Side-chain changes in a minibinder against Spiroplasma dihydrofolate reductase

The starting design was a helical minibinder of 71 residues, modelled with its first two helices against dihydrofolate reductase from an unclassified Spiroplasma.

Target sequence: MVILVWAMDKNGVIGKDNKLPWCLNQELQYFKEVTIGKTILMGRKTFASLKVKPLSQRKTIVVSWNPNYEFNHPDVTVSNDLEGILKQYEHSCDDLYVCGGALIYQIAIPYASKLFVSLINDSYGGDTYFPEIDFHQFKEISKKQYDKFVGLIYERKVTNE

Starting binder sequence: QTAREIVDDLLALVKNDSDGDLAEMILMLKFAYENKVKKLKKEGEPESFLKEVESIYKERLKKLEKALKKQ

Co-folded model of the target and the binder:
């Protein structure tokens, strides 16, 4: 199953100056709880932004189109075959948690069966937005209010086509 | 959405995800463009529109390649 995980403000902002525009420890803990013990996928830039690489207790797939990019760690795999990976997980019993950035999300949306969305309770202005997504193709299956964000879980609607 | 808007949106996503590395941006833009064209074809967009998108893509790619050679 392909699962997208992101946080955004009320306007869809996911970043500013290559950083999150907010600092919410409770949302960082929520992300950890959702992804711990899982396989995660992210772009090279998102991976490079982590203070500690890789995130502990997760297998990490780093997507890079640079043929010279390497990262030597037993829990890290580097690949340029984003679509091949997404197709592998789409109908698999194994779960893939897609964690950005914006281009990675855009390509992954058609494969996604499930969305974990943190809606930040405020507007932060930024330079990076979550790509266009048709939420009518998804149904909300969970909504949990936290102090400064709402945790939403969506599931893709089943179709016969 | 215009062909120019489509290509400029792709370039913005690529710049955001590549950290401004011109060599990586070129490779990512090629991938993003091919992915977008597959989607536009599946949605039934006319060939004339696809050719317009291609023309603008080639213009943007050439600018990046020229900038890379000047580094």
């Amino acid at each position: 199953m392909v699962i997208l995980v992101w946080a955004m403000d009320k306007n869809g902002v996911i970043g500013k100056d290559n950083k999150l525009p907010w600092c919410l420890n409770q949302e960082l803990q929520y992300f950890k709880e959702v992804t711990i013990g899982k396989t995660i996928l992210m772009g090279r830039k998102t991976f490079a932004s982590l203070k500690v690489k890789p995130l502990s207790q997760r297998k990490t797939i780093v997507v890079s189109w640079n043929p010279n990019y390497e990262f030597n760690h037993p829990d890290v795999t580097v690949s340029n075959d984003l679509e091949g990976i997404l197709k592998q997980y789409e109908h698999s019993c194994d779960d893939l948690y897609v964690c950005g950035g914006a281009l990675i999300y855009q390509i992954a949306i058609p494969y996604a069966s499930k969305l974990f969305v943190s809606l930040i309770n405020d507007s932060y202005g930024g330079d990076t937005y979550f790509p266009e997504i048709d939420f009518h193709q998804f149904k909300e299956i969970s909504k949990k209010q936290y102090d400064k964000f709402v945790g939403l879980i969506y599931e893709r609607k089943v179709t016969n086509e | 959405q215009t062909a120019r808007e489509i290509v400029d949106d792709l370039l913005a996503l690529v710049k955001n995800d590549s950290d401004g590395d011109l060599a990586e941006m070129i490779l990512m833009l090629k991938f993003a463009y091919e992915n977008k064209v597959k989607k536009l074809k599946k949605e039934g967009e006319p060939e004339s529109f696809l050719k317009e998108v291609e023309s603008i893509y080639k213009e943007r790619l050439k600018k990046l390649e020229k900038a890379l050679k000047k580094q």

On binder helix 1, L13 rested against target A102 and L103, while D17 hydrogen-bonded to their backbone. Binder N16, S18 and D19 made polar contacts nearby, with target N18, R44, K45 and T128. Along binder helix 2, E24 paired with target R44, while L27, M28 and F31 gathered around target W65, and N35 and K38 reached target E83. All structures and effects on binding were computed rather than measured. Each step introduced mutations into the current lead, the best design up to that point.

1. The binder mutations D17Y, L27Y and F31K were made together. D17 had bonded to the backbone of target A102 and L103, L27 had touched target W65, and F31 had lain against target W65, L82, E83 and I107. What the combination produced was far weaker predicted binding, and the starting design was retained. The variant could not be placed reliably on the target. Replacing a small hydrogen-bond acceptor at position 17 with a bulky ring was a plausible cause, although the three effects could not be separated.

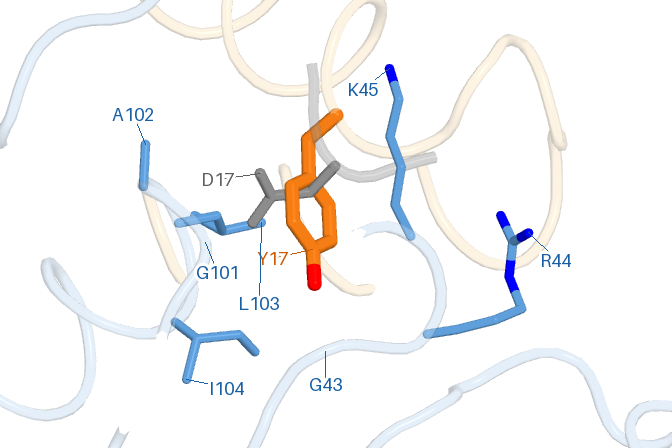
Binder mutation D17Y near target R44, K45 and G101 to I104, with the old side chain in gray, the new one in orange and target residues in blue. In every panel, a dashed line is a polar contact in that particular model; the text follows the consensus of the predictions, so the two can differ.

2. K38R replaced the helix 2 lysine that formed a salt bridge with target E83. Against the current lead, the variant was predicted to bind more strongly, and it became the lead. R38 kept the salt bridge, while binder D19 gained one with target R44 and binder N35 settled against target I107. The broad guanidinium group of arginine may have met the carboxylate with better geometry than lysine could.

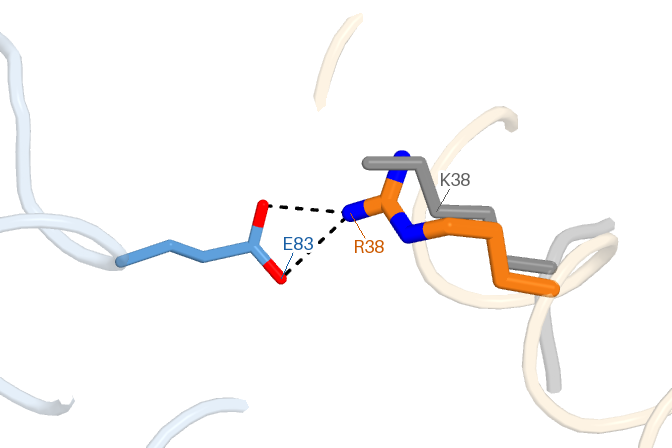
Binder mutation K38R beside target E83.

3. D17Q and D19Y changed two binder aspartates. The first had bonded to the backbone of target A102 and L103, and the second, in the loop after helix 1, had paired with target R44 and touched K45. With these mutations, the binder was expected to bind much less avidly, and neither was kept. No dependable binding arrangement emerged. Glutamine can still form hydrogen bonds, so the loss of negative charge at either position may have mattered, as may the bulk of the tyrosine.

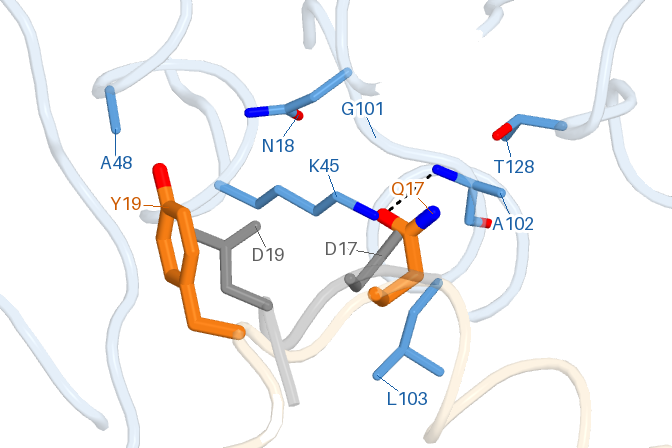
Binder mutations D17Q and D19Y with target N18, K45, A48, G101 to L103 and T128.

4. M28R, F31M and K39A all fell on binder helix 2. M28 and F31 had both touched target W65, with F31 also reaching L82, E83 and I107, whereas K39 had no persistent partner. Predicted binding by the variant trailed far behind that of the current lead, which stood. Its position on the target was uncertain. One possible cost was the introduction of a charged arginine where methionine had met an aromatic surface, but that mutation was not tested alone.

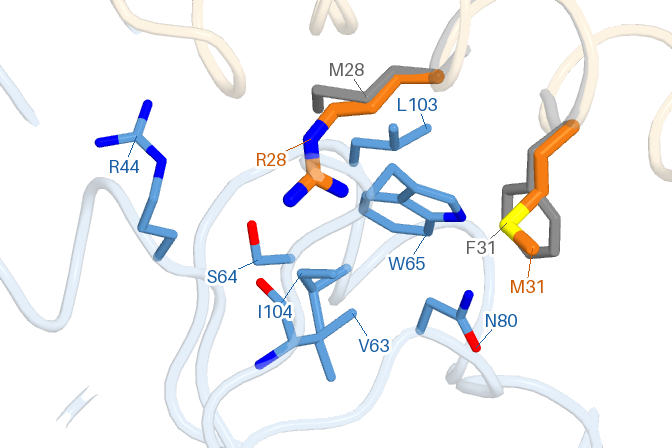
Binder mutations F31M and M28R, overlaid on the earlier design's pose, near target R44, W65, N80 and L103.

5. S18Y and E24W placed aromatic residues on either side of the binder's first connecting loop. S18 had made a backbone hydrogen bond with target R44, and E24 had formed a salt bridge with R44 and a hydrogen bond with target S64. The pair produced far weaker modelled binding and was discarded. No trustworthy contacts could be read from the complex. Tryptophan could not have preserved the salt bridge, and either ring may have crowded this polar site.

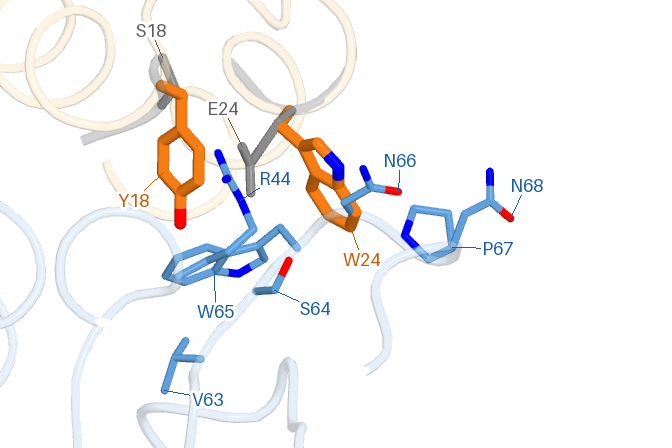
Binder mutations E24W and S18Y, overlaid on the earlier design's pose, with target R44 and V63 to N68.

6. L27P and F31D on binder helix 2 were combined with L68K on helix 3. L27 had touched target W65, F31 had covered target W65, L82, E83 and I107, and L68 had made no lasting contact. Relative to the current lead, computed binding was stronger, and all three were carried forward. P27 still lay against W65, D31 now hydrogen-bonded to it, and K68 remained without a partner. Target K45 also gained a hydrogen bond from binder N16 and a salt bridge from binder D19. A directional bond to the tryptophan may have compensated for the lost hydrophobic surface, though no single mutation could be credited. Proline, which usually strains a helix, was tolerated in this combination.

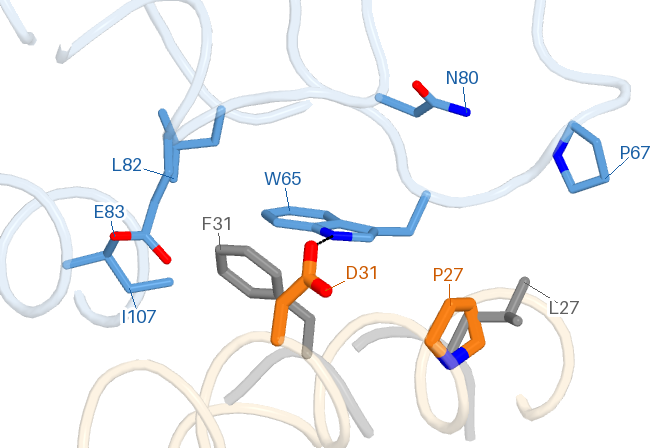
Binder mutations F31D and L27P with target W65, P67, N80, L82, E83 and I107.

7. M28Y changed only the binder methionine lying against target W65 and L103. With tyrosine there, the binder was predicted to hold the target far less avidly, so methionine stayed. The variant found no well-defined placement. Because this mutation stood alone, it marked position 28 as sensitive, probably because a flexible, nonpolar chain fitted a space that a rigid phenol ring could not.

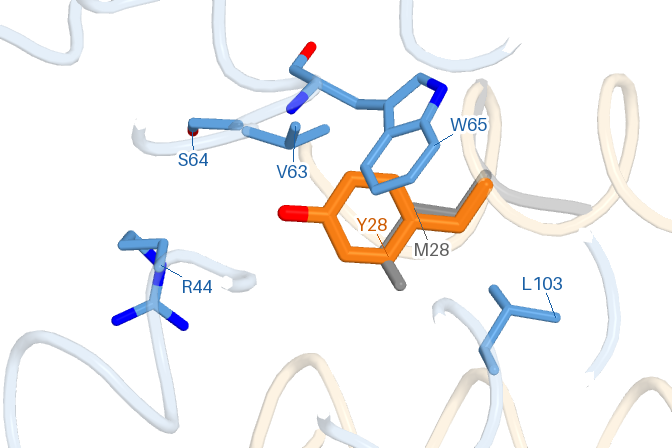
Binder mutation M28Y, overlaid on the earlier design's pose, near target R44, W65 and L103.

8. D19W and D31T replaced the binder's loop aspartate, which paired with target K45, and the helix 2 aspartate bonded to target W65. Modelled binding by this variant fell short of that of the current lead, and it was set aside. W19 lay against target R44, K45 and A48, and T31 touched W65 without the hydrogen bond. Binder D21 gained a salt bridge with R44, but binder E34 approached the similarly charged target E83. Exchanging two polar interactions for simple packing appeared to be a poor trade.

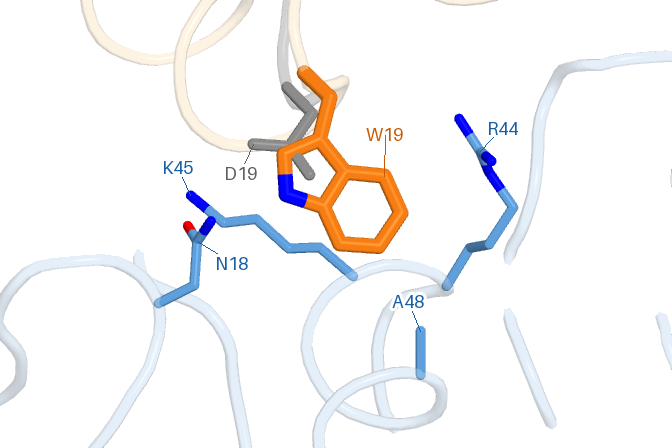
Binder mutation D19W with target N18, R44, K45 and A48.

9. M28L and R38P altered two binder residues on helix 2, one touching target W65 and L103 and the other paired with target E83. The result was much weaker predicted binding, and the lead was unchanged. The bound geometry was too uncertain to interpret. Proline could not supply the salt bridge and may have distorted the helix at this point, while branched leucine may have fitted less well than methionine.

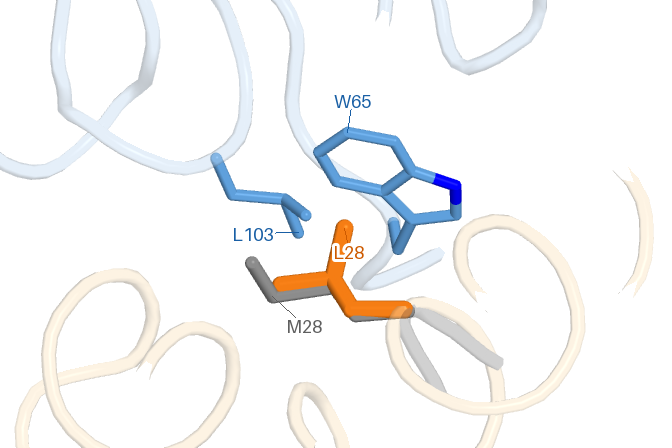
Binder mutation M28L, overlaid on the earlier design's pose, with target W65 and L103.

10. A23D and N35I were introduced on binder helix 2. A23 had only grazed target W65, while N35 had hydrogen-bonded to target E83 and touched I107. Compared with the current lead, the variant had stronger predicted binding and replaced it. I35 packed against E83 and I107, D23 lightly brushed target W65, N66 and P67, and binder A32 reached target L103. Improved hydrophobic contact near I107 may have outweighed the lost hydrogen bond, although a contribution from D23 could not be excluded.

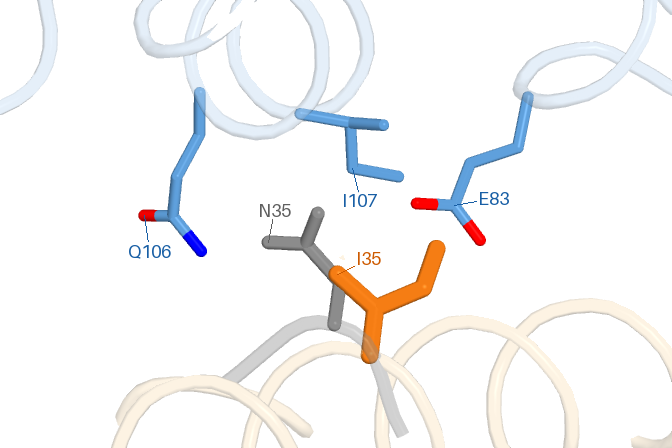
Binder mutation N35I with target E83, Q106 and I107.

11. D17E lengthened the binder side chain bonded to the backbone of target A102 and L103, and Y33M changed a helix 2 residue with no stable target contact. With both, the binder was expected to bind more avidly, and this variant became the lead. E17 hydrogen-bonded to the backbone of target G101 as well as A102 and L103, and lay against G101, L103 and I104. M33 stayed out of the interface. These target residues lay at the start of a helix, where exposed backbone NH groups commonly attract anions. The longer glutamate probably seated its carboxylate better there, though its effect was not separated from that of Y33M.

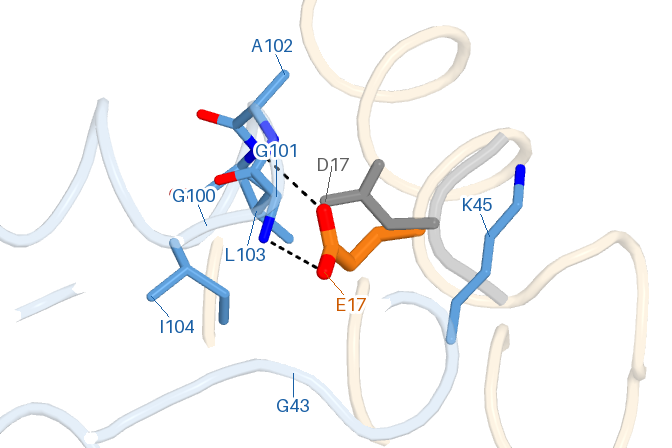
Binder mutation D17E with target G43, K45 and G100 to I104.

12. I26V and K36E changed two residues of binder helix 2, neither of which had consistently touched the target. Computed binding by the variant resembled that of the current lead, which was retained. V26 found no partner, and E36 only skimmed target Q106. Both positions seemed too peripheral for these changes to matter much, even with a reversal of charge.

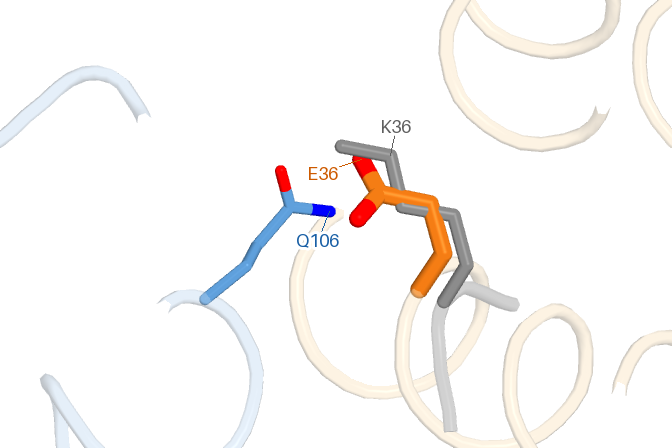
Binder mutation K36E beside target Q106.

13. K36E was next combined with K39F on binder helix 2 and S55A on helix 3. None of the original residues had held a lasting target contact. What this set produced was weaker predicted binding, and it was not adopted. E36 again grazed target Q106, F39 and A55 had no regular partners, and binder V14 gained contact with target L103. These contacts did not explain the decline.

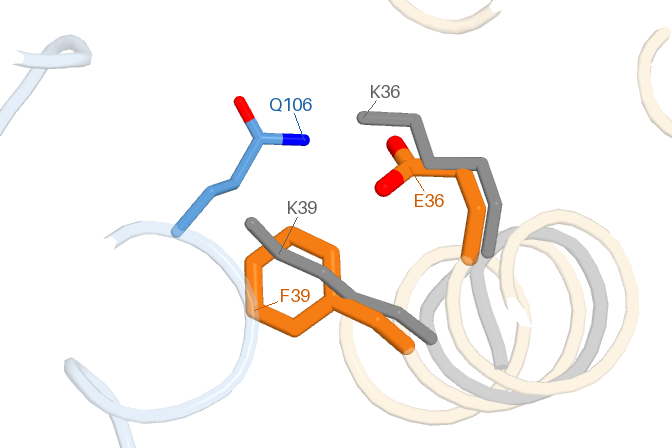
Binder mutations K36E and K39F with target Q106.

14. E17M replaced the binder glutamate bonded to the backbone of target G101, A102 and L103 with a nonpolar chain of similar length. Against the current lead, modelled binding was weaker, and glutamate was kept. M17 still touched G101 and L103 but made none of those hydrogen bonds. Bonds from binder N16, S18 and E24 to target T128, R44 and W65, respectively, also disappeared, despite some new contacts elsewhere. This single mutation suggested that filling the space was insufficient and that the carboxylate helped to align the surrounding interface.

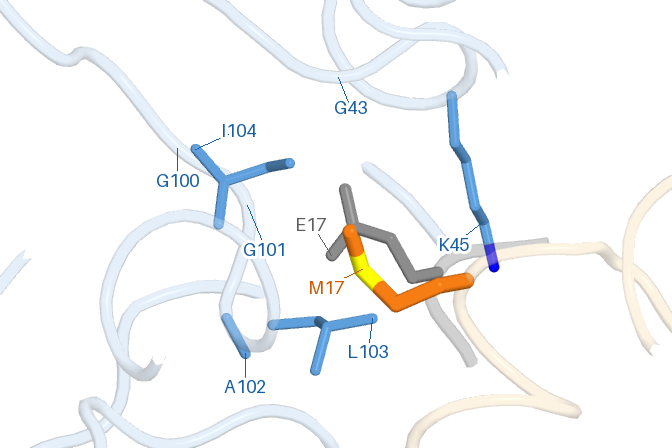
Binder mutation E17M with target G43, K45 and G100 to I104.

15. Q1P altered the binder's N-terminal residue, which had no regular contact with the target. With proline there, the binder was predicted to bind about as before, and the lead stood. P1 likewise stayed clear of the interface, consistent with a chain end that had little influence on it.

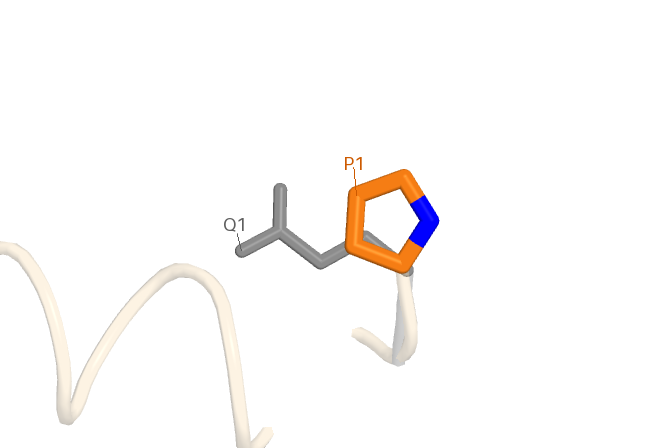
Binder mutation Q1P, with no target residue close enough to be drawn.

16. D9N removed a negative charge from a position on binder helix 1 that had not engaged the target. Predicted binding by the variant was close to that of the current lead, and the mutation was not carried forward. N9 acquired no steady partner, which suggested that this charge contributed little to recognition.

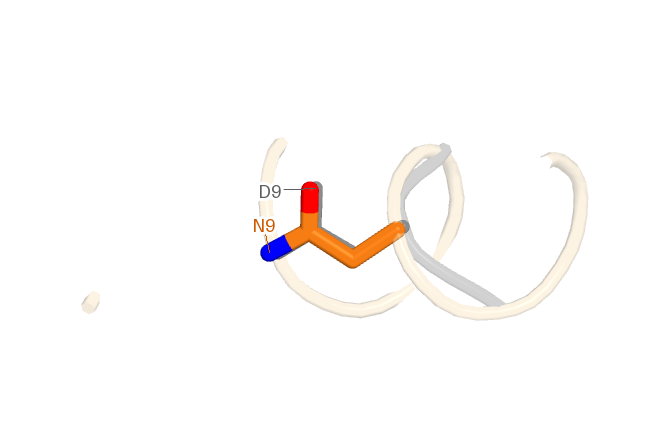
Binder mutation D9N, with no target residue near enough to be shown.

17. K36E and K39F were made together with S55 left intact, replacing two binder lysines that lacked persistent target contacts. The pair produced weaker computed binding, and the lead was retained. E36 brushed target Q106 and F39 remained unpartnered, so the contacts again offered no explanation. The decline seen in step 13 evidently did not require S55A. Since K36E had been tolerated alongside I26V, the likelier cause was K39F or the loss of both lysines together.

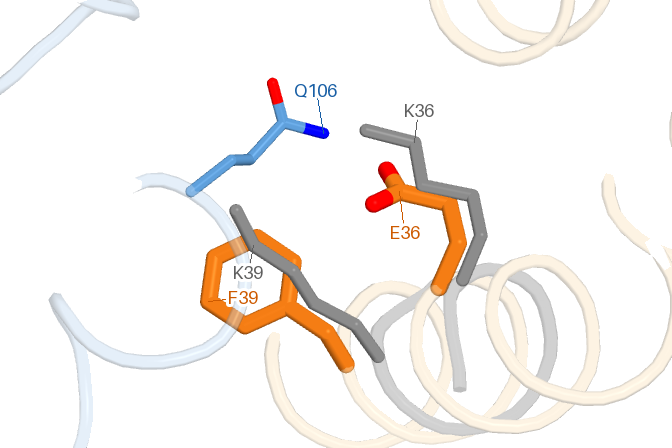
Binder mutations K36E and K39F near target Q106.

The best design overall was the one from step 11, carrying D17E, A23D, L27P, F31D, Y33M, N35I, K38R and L68K. Its predicted binding was far stronger than that of the starting design, and its interface was modelled with confidence.

Final binder sequence: QTAREIVDDLLALVKNESDGDLDEMIPMLKDAMEIKVRKLKKEGEPESFLKEVESIYKERLKKLEKAKKKQ

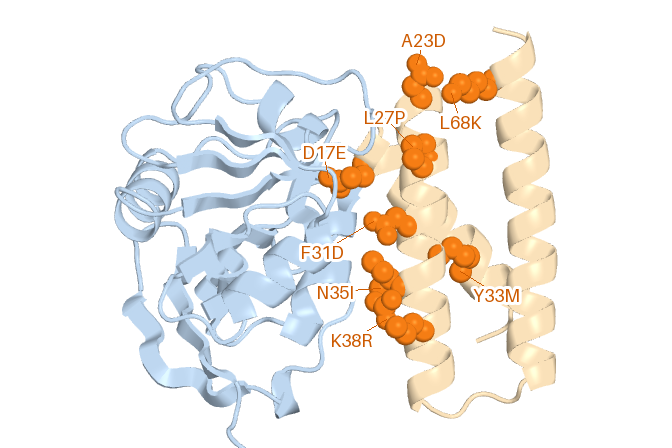
The whole final complex, with the target in pale blue, the binder in pale orange and side chains that differ from the start as orange spheres.

The predictions favored an acidic side chain at binder position 17, with glutamate reaching the backbone of target G101 to L103 and binder L13 packing alongside. They also favored a polar stretch facing the target's basic residues: binder N16 and S18 supplied hydrogen bonds, D19 paired with target K45, and E24 paired with target R44 while bonding to S64 and the W65 backbone. Around target W65, the preferred combination was a compact P27, a flexible, nonpolar M28 that also reached target L103, and a hydrogen-bonding D31. Farther along helix 2, it was hydrophobic I35 against target I107 and arginine at position 38 opposite target E83, despite the nearby positive charge of target K87. Single mutations supported the choices at positions 17, 28 and 38, whereas the others rested on combined mutations or on contacts alone.

The predictions disfavored removing the carboxylate at binder position 17 and placing tyrosine at 28. With less certainty about individual causes, they also argued against aromatic residues at 18, 19, 24 and 39, arginine or leucine at 28, and proline at 38. Changes at positions 1, 9, 26 and 36 offered no predicted gain.